# Side-chain swaps in a minibinder against a LysR family regulator

The target is a LysR family transcriptional regulator from Bradyrhizobium.

Target sequence: MLRALNLPIESIRTVVAISETGSLTKAASKLGLSQPAVTAQVKRLQGLIGGQLFVKTPNGTTVTSLGELVLRQVRIILEANDQMLRLAGHGNATVHRVGLSNFFAQGLLERAGSDDFSDLFICADHSSTIRKGLIEGYIDVACIFRYGRRFRSFKNCP

Starting binder sequence: DDDYYEVLIQARNARGETQQLFRLIVSLDGEILENEVTGDVDPYLSIFKLLPAIPFDPLSDLGVKSLLVFDEDGKLLVAASVDDDDD

Folding the sequences together gives this model.
């Protein structure tokens, strides 16, 4: 019986870290790995997938079109992995990635002490970016502010 | 004058599906139109502890003076207010 190809979970976390930091060096530091180890993990994953996920530019490392498609699936895999560990009681998998629209983030820094953030990864951006991050799995929880306009639609008229 | 401001808290569940936990709708003249906990907030209670630190200054300009969030059992999870009472 032939076995299916398996993607190494450590390489999957590494490519996510690179996409989040924009830098192999910063990803290595975040993961507690050497840069050669990060490079080897990326090379191995790209070989298994059959294409480049990243390209070096003067402004840093950016994600290719193939890389964007792959990273969407990789984030789903990592979320499933982390949820299984949370169910099993592995507490270090409970750190929440929180997205705040810029509306909230500035005021939070003025009112909250540094200890309020110790158990969370917080990022701030436009509400549309935060919502996209939630949908795509970069963010676990989103706090969104938006302006709305009430419209009558055909479905709402009996 | 059908415009409004909306504050949402949304989360991914264990199946990767997005769910809404909380929705606040405020009219442009500051009237609270909806204030509702709509999902299972228990896995996210640590995040709700940050809500009192969220500034209401833009909402205060609209006349909103307090935000109260309750769980399904009616227990108060969050209370935040603009410090402008007349006492």
């Amino acid at each position: 019986m032939l076995r299916a190809l398996n993607l190494p979970i450590e390489s999957i976390r590494t490519v996510v870290a690179i996409s989040e930091t924009g830098s192999l060096t910063k990803a290595a530091s975040k993961l507690g790995l050497s840069q050669p180890a990060v490079t080897a993990q990326v090379k191995r994953l790209q070989g298994l997938i059959g294409g480049q996920l990243f390209v070096k530019t003067p402004n840093g490392t950016t994600v290719t079109s193939l890389g964007e498609l792959v990273l969407r699936q990789v984030r789903i895999i990592l979320e499933a992995n982390d949820q299984m560990l949370r169910l099993a009681g592995h507490g270090n998998a409970t750190v929440h990635r929180v997205g705040l629209s810029n509306f909230f983030a500035q005021g939070l820094l003025e009112r909250a002490g540094s200890d309020d953030f110790s158990d969370l990864f917080i990022c701030a951006d436009h509400s549309s970016t935060i919502r996209k991050g939630l949908i795509e799995g970069y963010i676990d929880v989103a706090c969104i502010f938006r302006y709305g306009r009430r419209f009558r639609s055909f479905k709402n008229c009996p | 004058d059908d415009d409004y401001y909306e504050v949402l808290i949304q989360a991914r569940n264990a199946r990767g599906e997005t769910q809404q936990l909380f929705r606040l709708i405020v009219s442009l003249d500051g009237e609270i139109l909806e204030n509702e906990v709509t999902g299972d907030v228990d896995p996210y209670l640590s995040i709700f502890k940050l809500l009192p630190a969220i500034p209401f200054d833009p909402l205060s300009d609209l006349g909103v003076k307090s935000l109260l969030v309750f769980d399904e059992d009616g227990k108060l999870l969050v209370a935040a207010s603009v410090d402008d009472d007349d006492d």

All structures and effects on binding are computed, judged from a predicted interface and not from experiment.

## The binder's first strand and its surroundings

The first mutant carries D3Q and L8Y, and its predicted hold on the target is looser. In the parent, the starting binder, D3 forms a salt bridge with target R149 and a hydrogen bond with Y147, while L8 pairs backbone to backbone with target I144. Glutamine removes the charge and tyrosine adds bulk. Either could matter, but the mutant has no reliable pose to inspect.

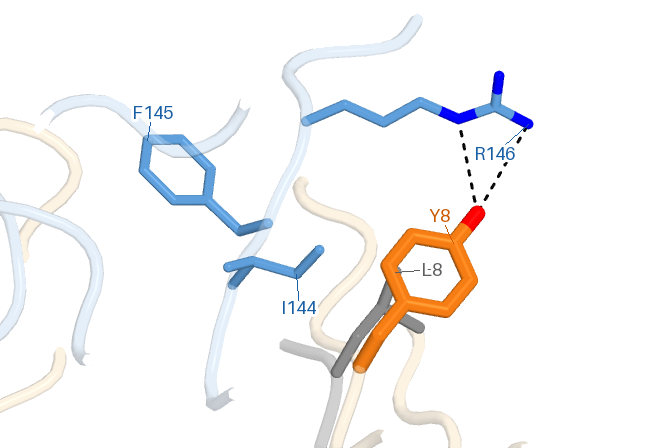
The L8Y swap beside target I144, F145 and R146, with the old side chain gray, the new one orange and target residues blue. The close-ups each come from a single predicted structure, whose polar contacts are dashed; a bond that most other predictions lack is treated as absent in the text.

The outcome of D3E with A11F is a predicted gain in binding. Glutamate keeps the charge and the contacts with target Y147 and R149, and phenylalanine rests on target V141 as alanine did. The binder shifts: its R12 gains a salt bridge with target D140 and its L50 reaches target H96, while its Y44 and I47 lose some packing. Neither swap can be credited alone, and both enter the new parent.

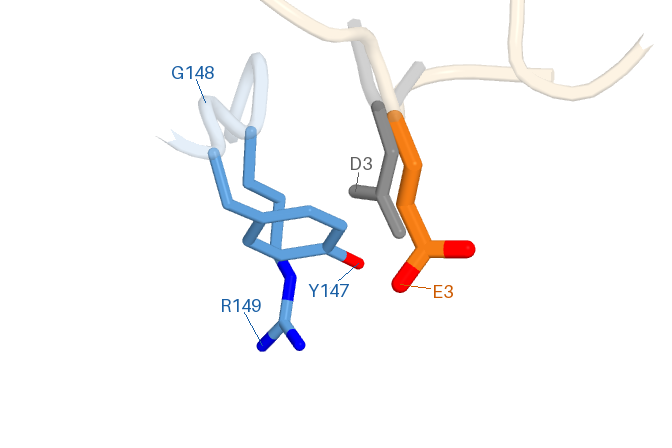
The D3E swap with target Y147, G148 and R149.

With V7N, F11L and Y44L, the mutant is expected to bind far more loosely than the parent. Binder V7, F11 and Y44 lie against target F104, V141 and L87, respectively. Placing polar asparagine against a phenyl ring while shrinking two aromatic side chains plausibly erodes this hydrophobic packing.

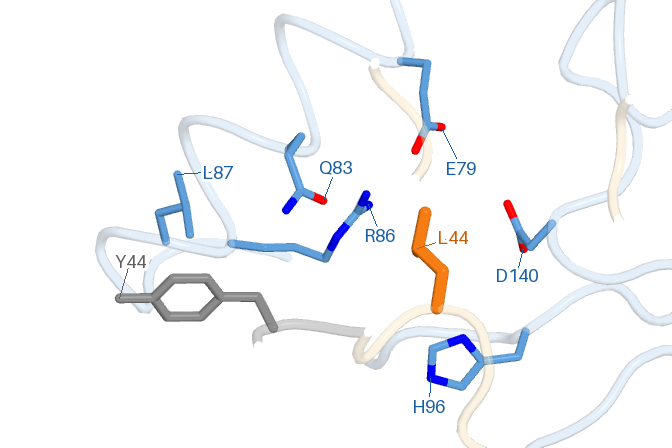
The Y44L swap, overlaid on the parent's pose, near target Q83, L87 and H96.

Under Y4H, L8Y and A53Y, modelled binding is much worse. Binder Y4 pairs with the backbone of target G148 and leans on R149, and A53, in the first helix, sits against target F117. A tyrosine may not fit where that alanine did. L8Y has now appeared in two weakened mutants, though never alone.

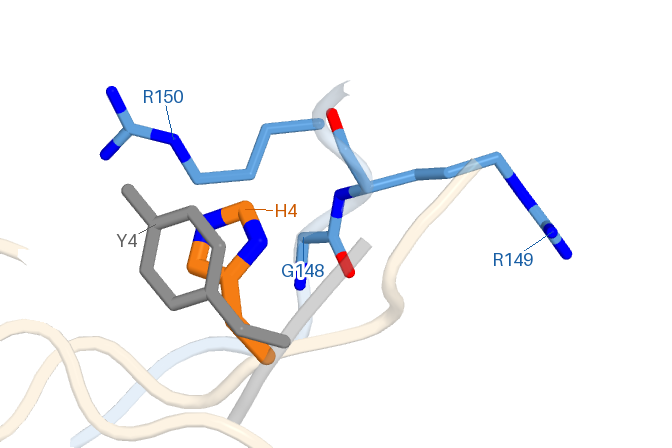
The Y4H swap with target G148, R149 and R150.

## The helix face and the strand pairing

Swapping in L50R and P58S loosens the predicted hold greatly. In the parent's helix, L50 nestles among target H96, L120 and V141, and P58 lies on target F103, F104 and G107. Both positions become more polar, but with no dependable pose for the mutant, their effects cannot be separated.

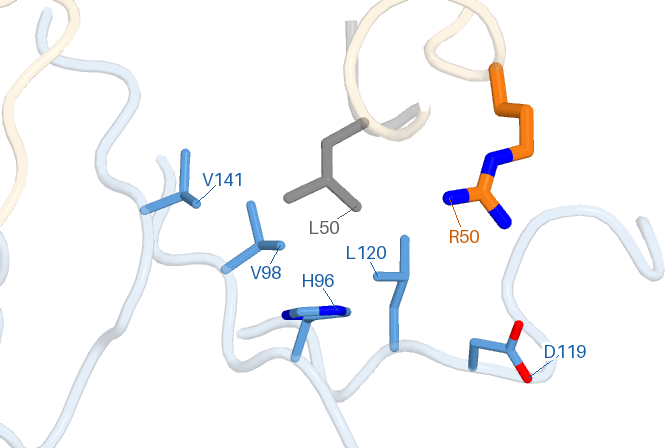
The L50R swap, overlaid on the parent's pose, among target H96, D119, L120 and V141.

Together, E3D, Q10F and L50R bring a large loss of computed binding. Aspartate at binder position 3 already reached target R149 in the starting design, so it seems an unlikely main cause. Binder Q10 pairs with the backbone of target A142, near R131, where a phenyl ring may be unwelcome. L50R again has company, leaving its own effect unknown.

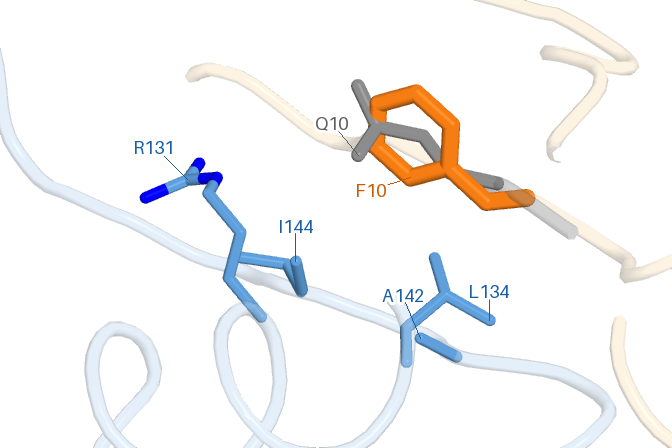
The Q10F swap with target R131, L134, A142 and I144.

The mutant bearing R12H, Y44I and L50V is predicted to be a far looser binder than the parent. Binder R12 forms a salt bridge with target D140 and a hydrogen bond to the I139 backbone, which the shorter, mostly neutral histidine would struggle to reproduce. The other swaps leave smaller side chains facing target L87 and the patch around L120.

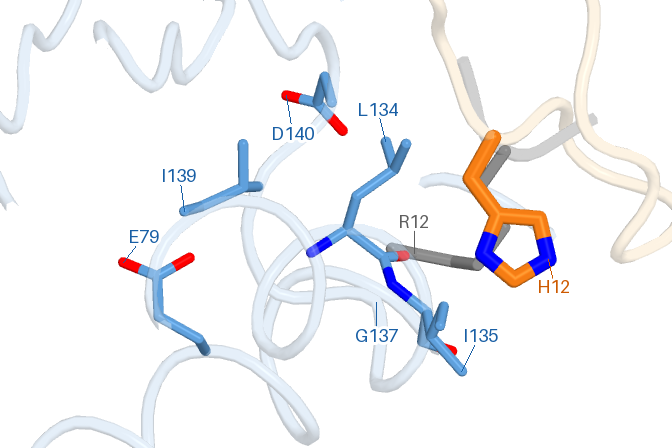
The R12H swap near target G137, I139 and D140.

With Q10F, T18V and Y44F, binding is expected to be much worse. Binder T18, on the second strand, only grazes target L134 and I135, and Y44F keeps the ring that meets target L87. These two swaps look mild, so suspicion falls again on phenylalanine at position 10, although the lost hydroxyls could contribute.

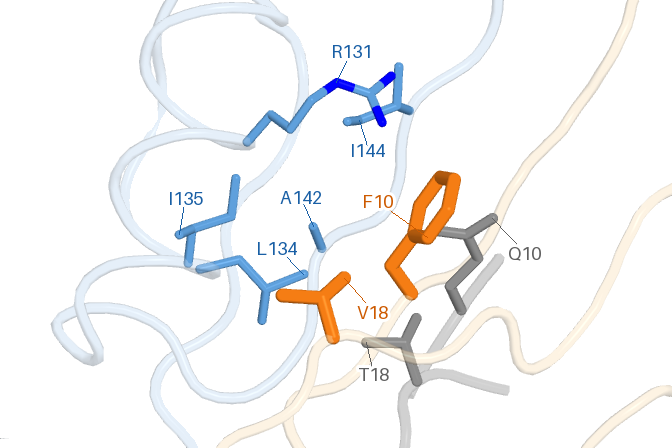
The Q10F and T18V swaps near target R131, L134 and I135.

For Y4N, Y5M and Q10Y, the modelled grip is far looser. The parent's Y4 covers target G148 and R149, and its Y5 packs against target F145 and Y147. The mutant gives up both rings and puts an aromatic one at position 10, so several causes are plausible.

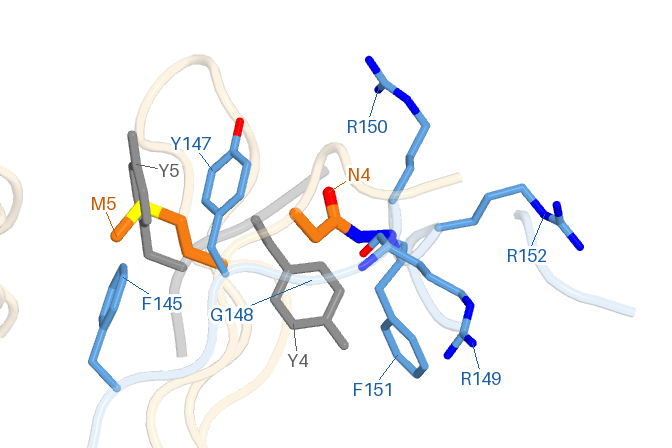
The Y4N and Y5M swaps along target F145, Y147, G148 and R149.

## Packing and charge across the interface

I47T with D61S results in a predicted loss of binding. Both lie in the binder's helix, where I47 touches target V141 and D61 has no lasting contact with the target. A smaller, polar threonine probably suits the valine less well, though an indirect effect of D61S remains possible.

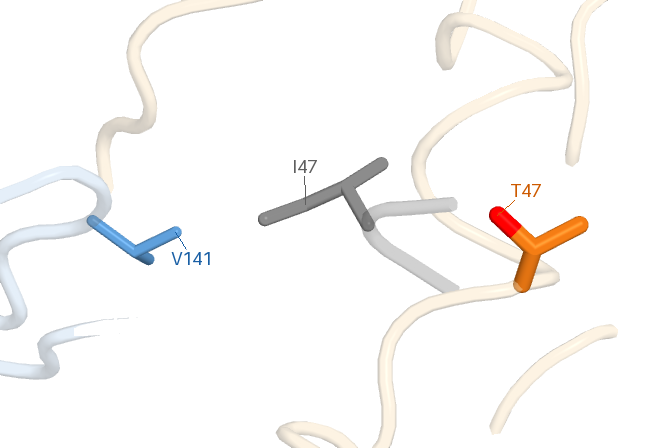
The I47T swap, overlaid on the parent's pose, beside target V141.

E6D and A53V yield a binder computed to be far looser than the parent. Binder E6 holds target R146 through both backbone pairing and a salt bridge, and aspartate, one carbon shorter, may not reach as well. Valine is less comfortable in a helix than alanine and could crowd target F117.

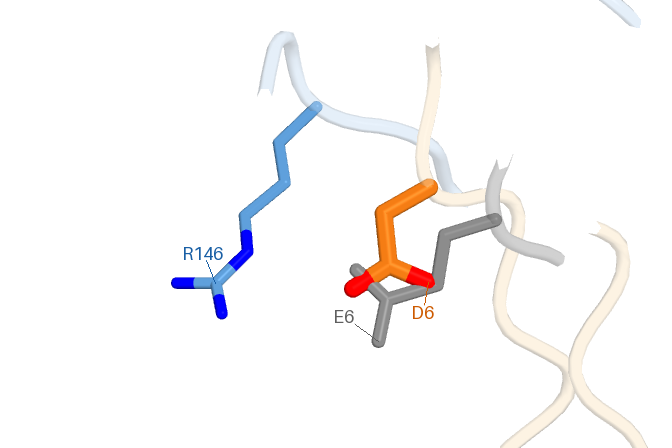
The E6D swap beside target R146.

Under Q10E, L50R and P55A, predicted binding is better. Binder E10 keeps the backbone pairing with target A142 and adds a salt bridge to R131. Binder R50 gives up target H96 and V141 but stays on L120, packs against F117, hydrogen-bonds to the D116 backbone and forms a salt bridge with D119. Position 55 moves its contact from target L100 and G107 to F104, while binder R12 loses its salt bridge with target D140.

Arginine can evidently be accommodated at position 50, so the earlier losses with L50R may reflect its companion swaps. The two new charge pairs are a plausible source of the gain, though neither is tested alone. All three swaps pass into the parent.

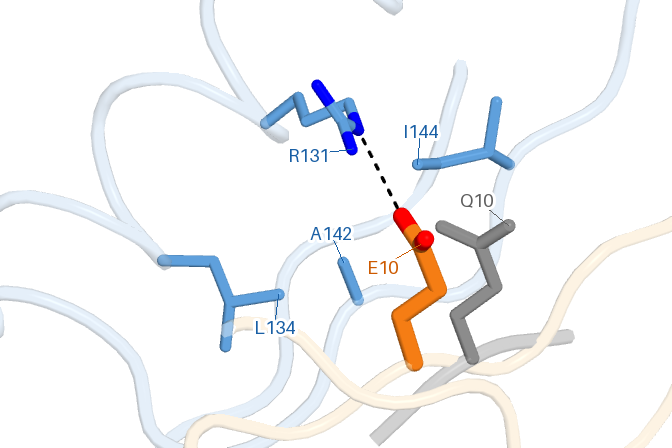
The Q10E swap with target R131, L134, A142 and I144.

Introducing P43E, I47L and L62S makes the predicted hold much looser. Binder position 43 stays clear of the target, and position 47 trades target V98 for H96 and L120. Binder L62 lies against target F103 and F145, and serine retains neither contact. The pose shifts, and binder R50, A55 and D57 lose their contacts with target F117, F104 and R111, respectively. The missing leucine may have anchored this end of the helix.

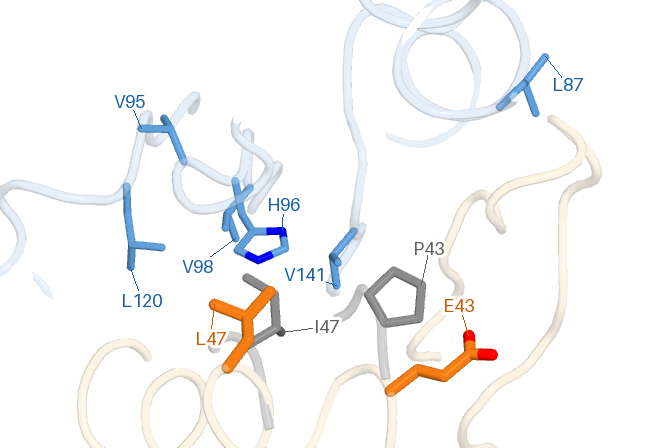
The I47L and P43E swaps near target H96, V98, L120 and V141.

## Along the paired strand and at the helix end

The result of Y5D, E10F and D85S is a large predicted loss of binding. Y5D puts a charge where a ring met target F145 and Y147, and E10F removes the partner of target R131. Binder D85 has no persistent target contact. Every mutant with an aromatic residue at position 10 has fared much worse, though always alongside other swaps.

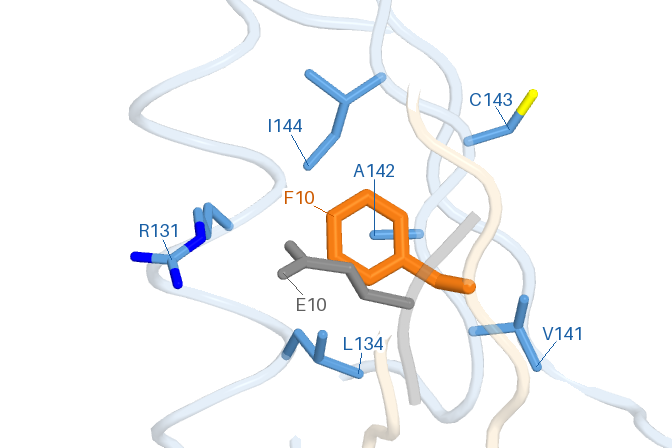
The E10F swap, overlaid on the parent's pose, near target R131, L134 and A142.

With R12K and L62Y, the binder is expected to be looser than the parent. Lysine gives up the salt bridge that R12 makes with target E79 in this parent, but hydrogen-bonds to the backbones of target L134 and I135. Tyrosine, like serine before it, fails to stay on target F103 and F145, and binder A55 and D57 again lose target F104 and R111. The repeated pattern suggests that leucine at position 62 helps seat the helix.

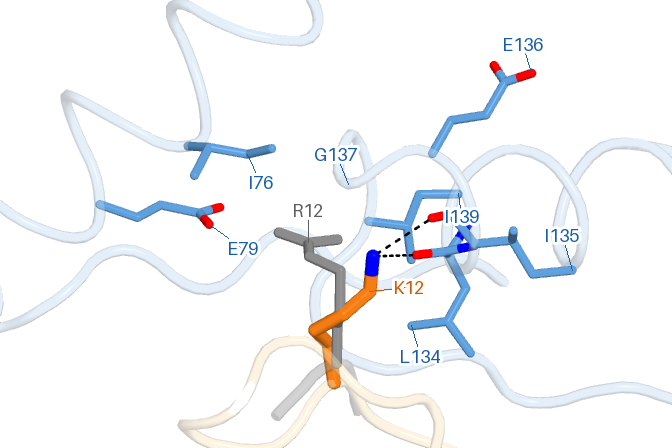
The R12K swap near target E79, L134 and I135.

Under D1S, L8T and F11A, modelled binding is better. Binder position 1 loses a faint contact with target R152, T8 preserves the backbone pairing with target I144, and position 11 only brushes the target with either side chain. Binder P58 regains target F104. These small changes do not clearly explain the gain, although threonine generally favors strands. All three swaps are kept.

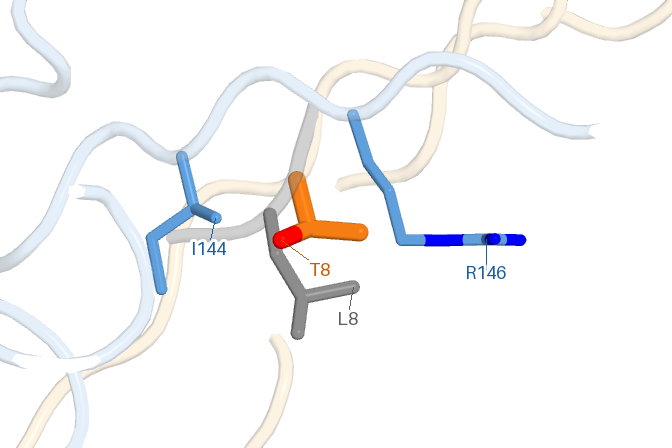
The L8T swap beside target I144 and R146.

## The assembled interface

The mutant with D1S, L8T and F11A is the best design overall, with a confidently modelled interface and far better predicted binding than the start. Position 11 has returned to alanine, so the net swaps are D1S, D3E, L8T, Q10E, L50R and P55A.

Final binder sequence: SDEYYEVTIEARNARGETQQLFRLIVSLDGEILENEVTGDVDPYLSIFKRLPAIAFDPLSDLGVKSLLVFDEDGKLLVAASVDDDDD

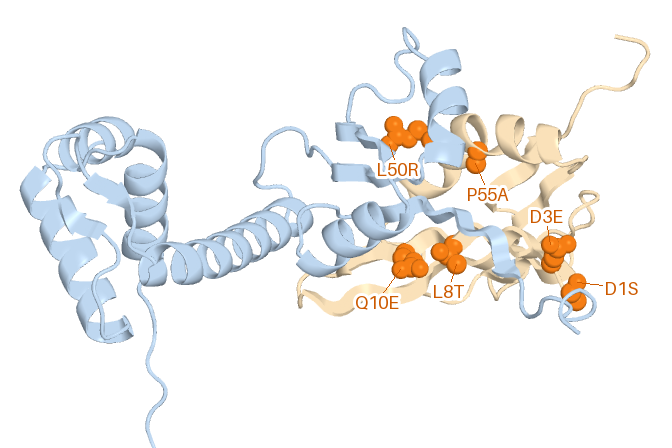
The whole final complex, with the target pale blue, the binder pale orange and the side chains that differ from the start as orange spheres.

The predictions favor a binder strand whose even positions from 2 to 12 pair with the target backbone from R150 to D140. Glutamates at binder positions 3, 6 and 10 meet target R149, R146 and R131. Tyrosines at 4 and 5 cover target G148, F145 and Y147, V7 meets target F104, and R12 contacts target L134 and G137. Threonine suits position 8, and position 11 needs no large side chain.

On the helix, they favor hydrophobic side chains: binder I47 against target L120 and V141, I54 against target L100, L108 and F117, and P58 and L62 against the target's phenylalanines, notably F103. Small residues occupy positions 53 and 55, while binder R50 and D57 pair with target D119 and R111.

Since every mutant combines swaps, the warnings are inferences. The predictions argue against aromatic residues at binder positions 8 and 10, bulk at 53, loss of the acid at 3, a shorter acid at 6, polar residues at 7, 47 and 58, and replacing Y4, Y5, R12, Y44 or L62.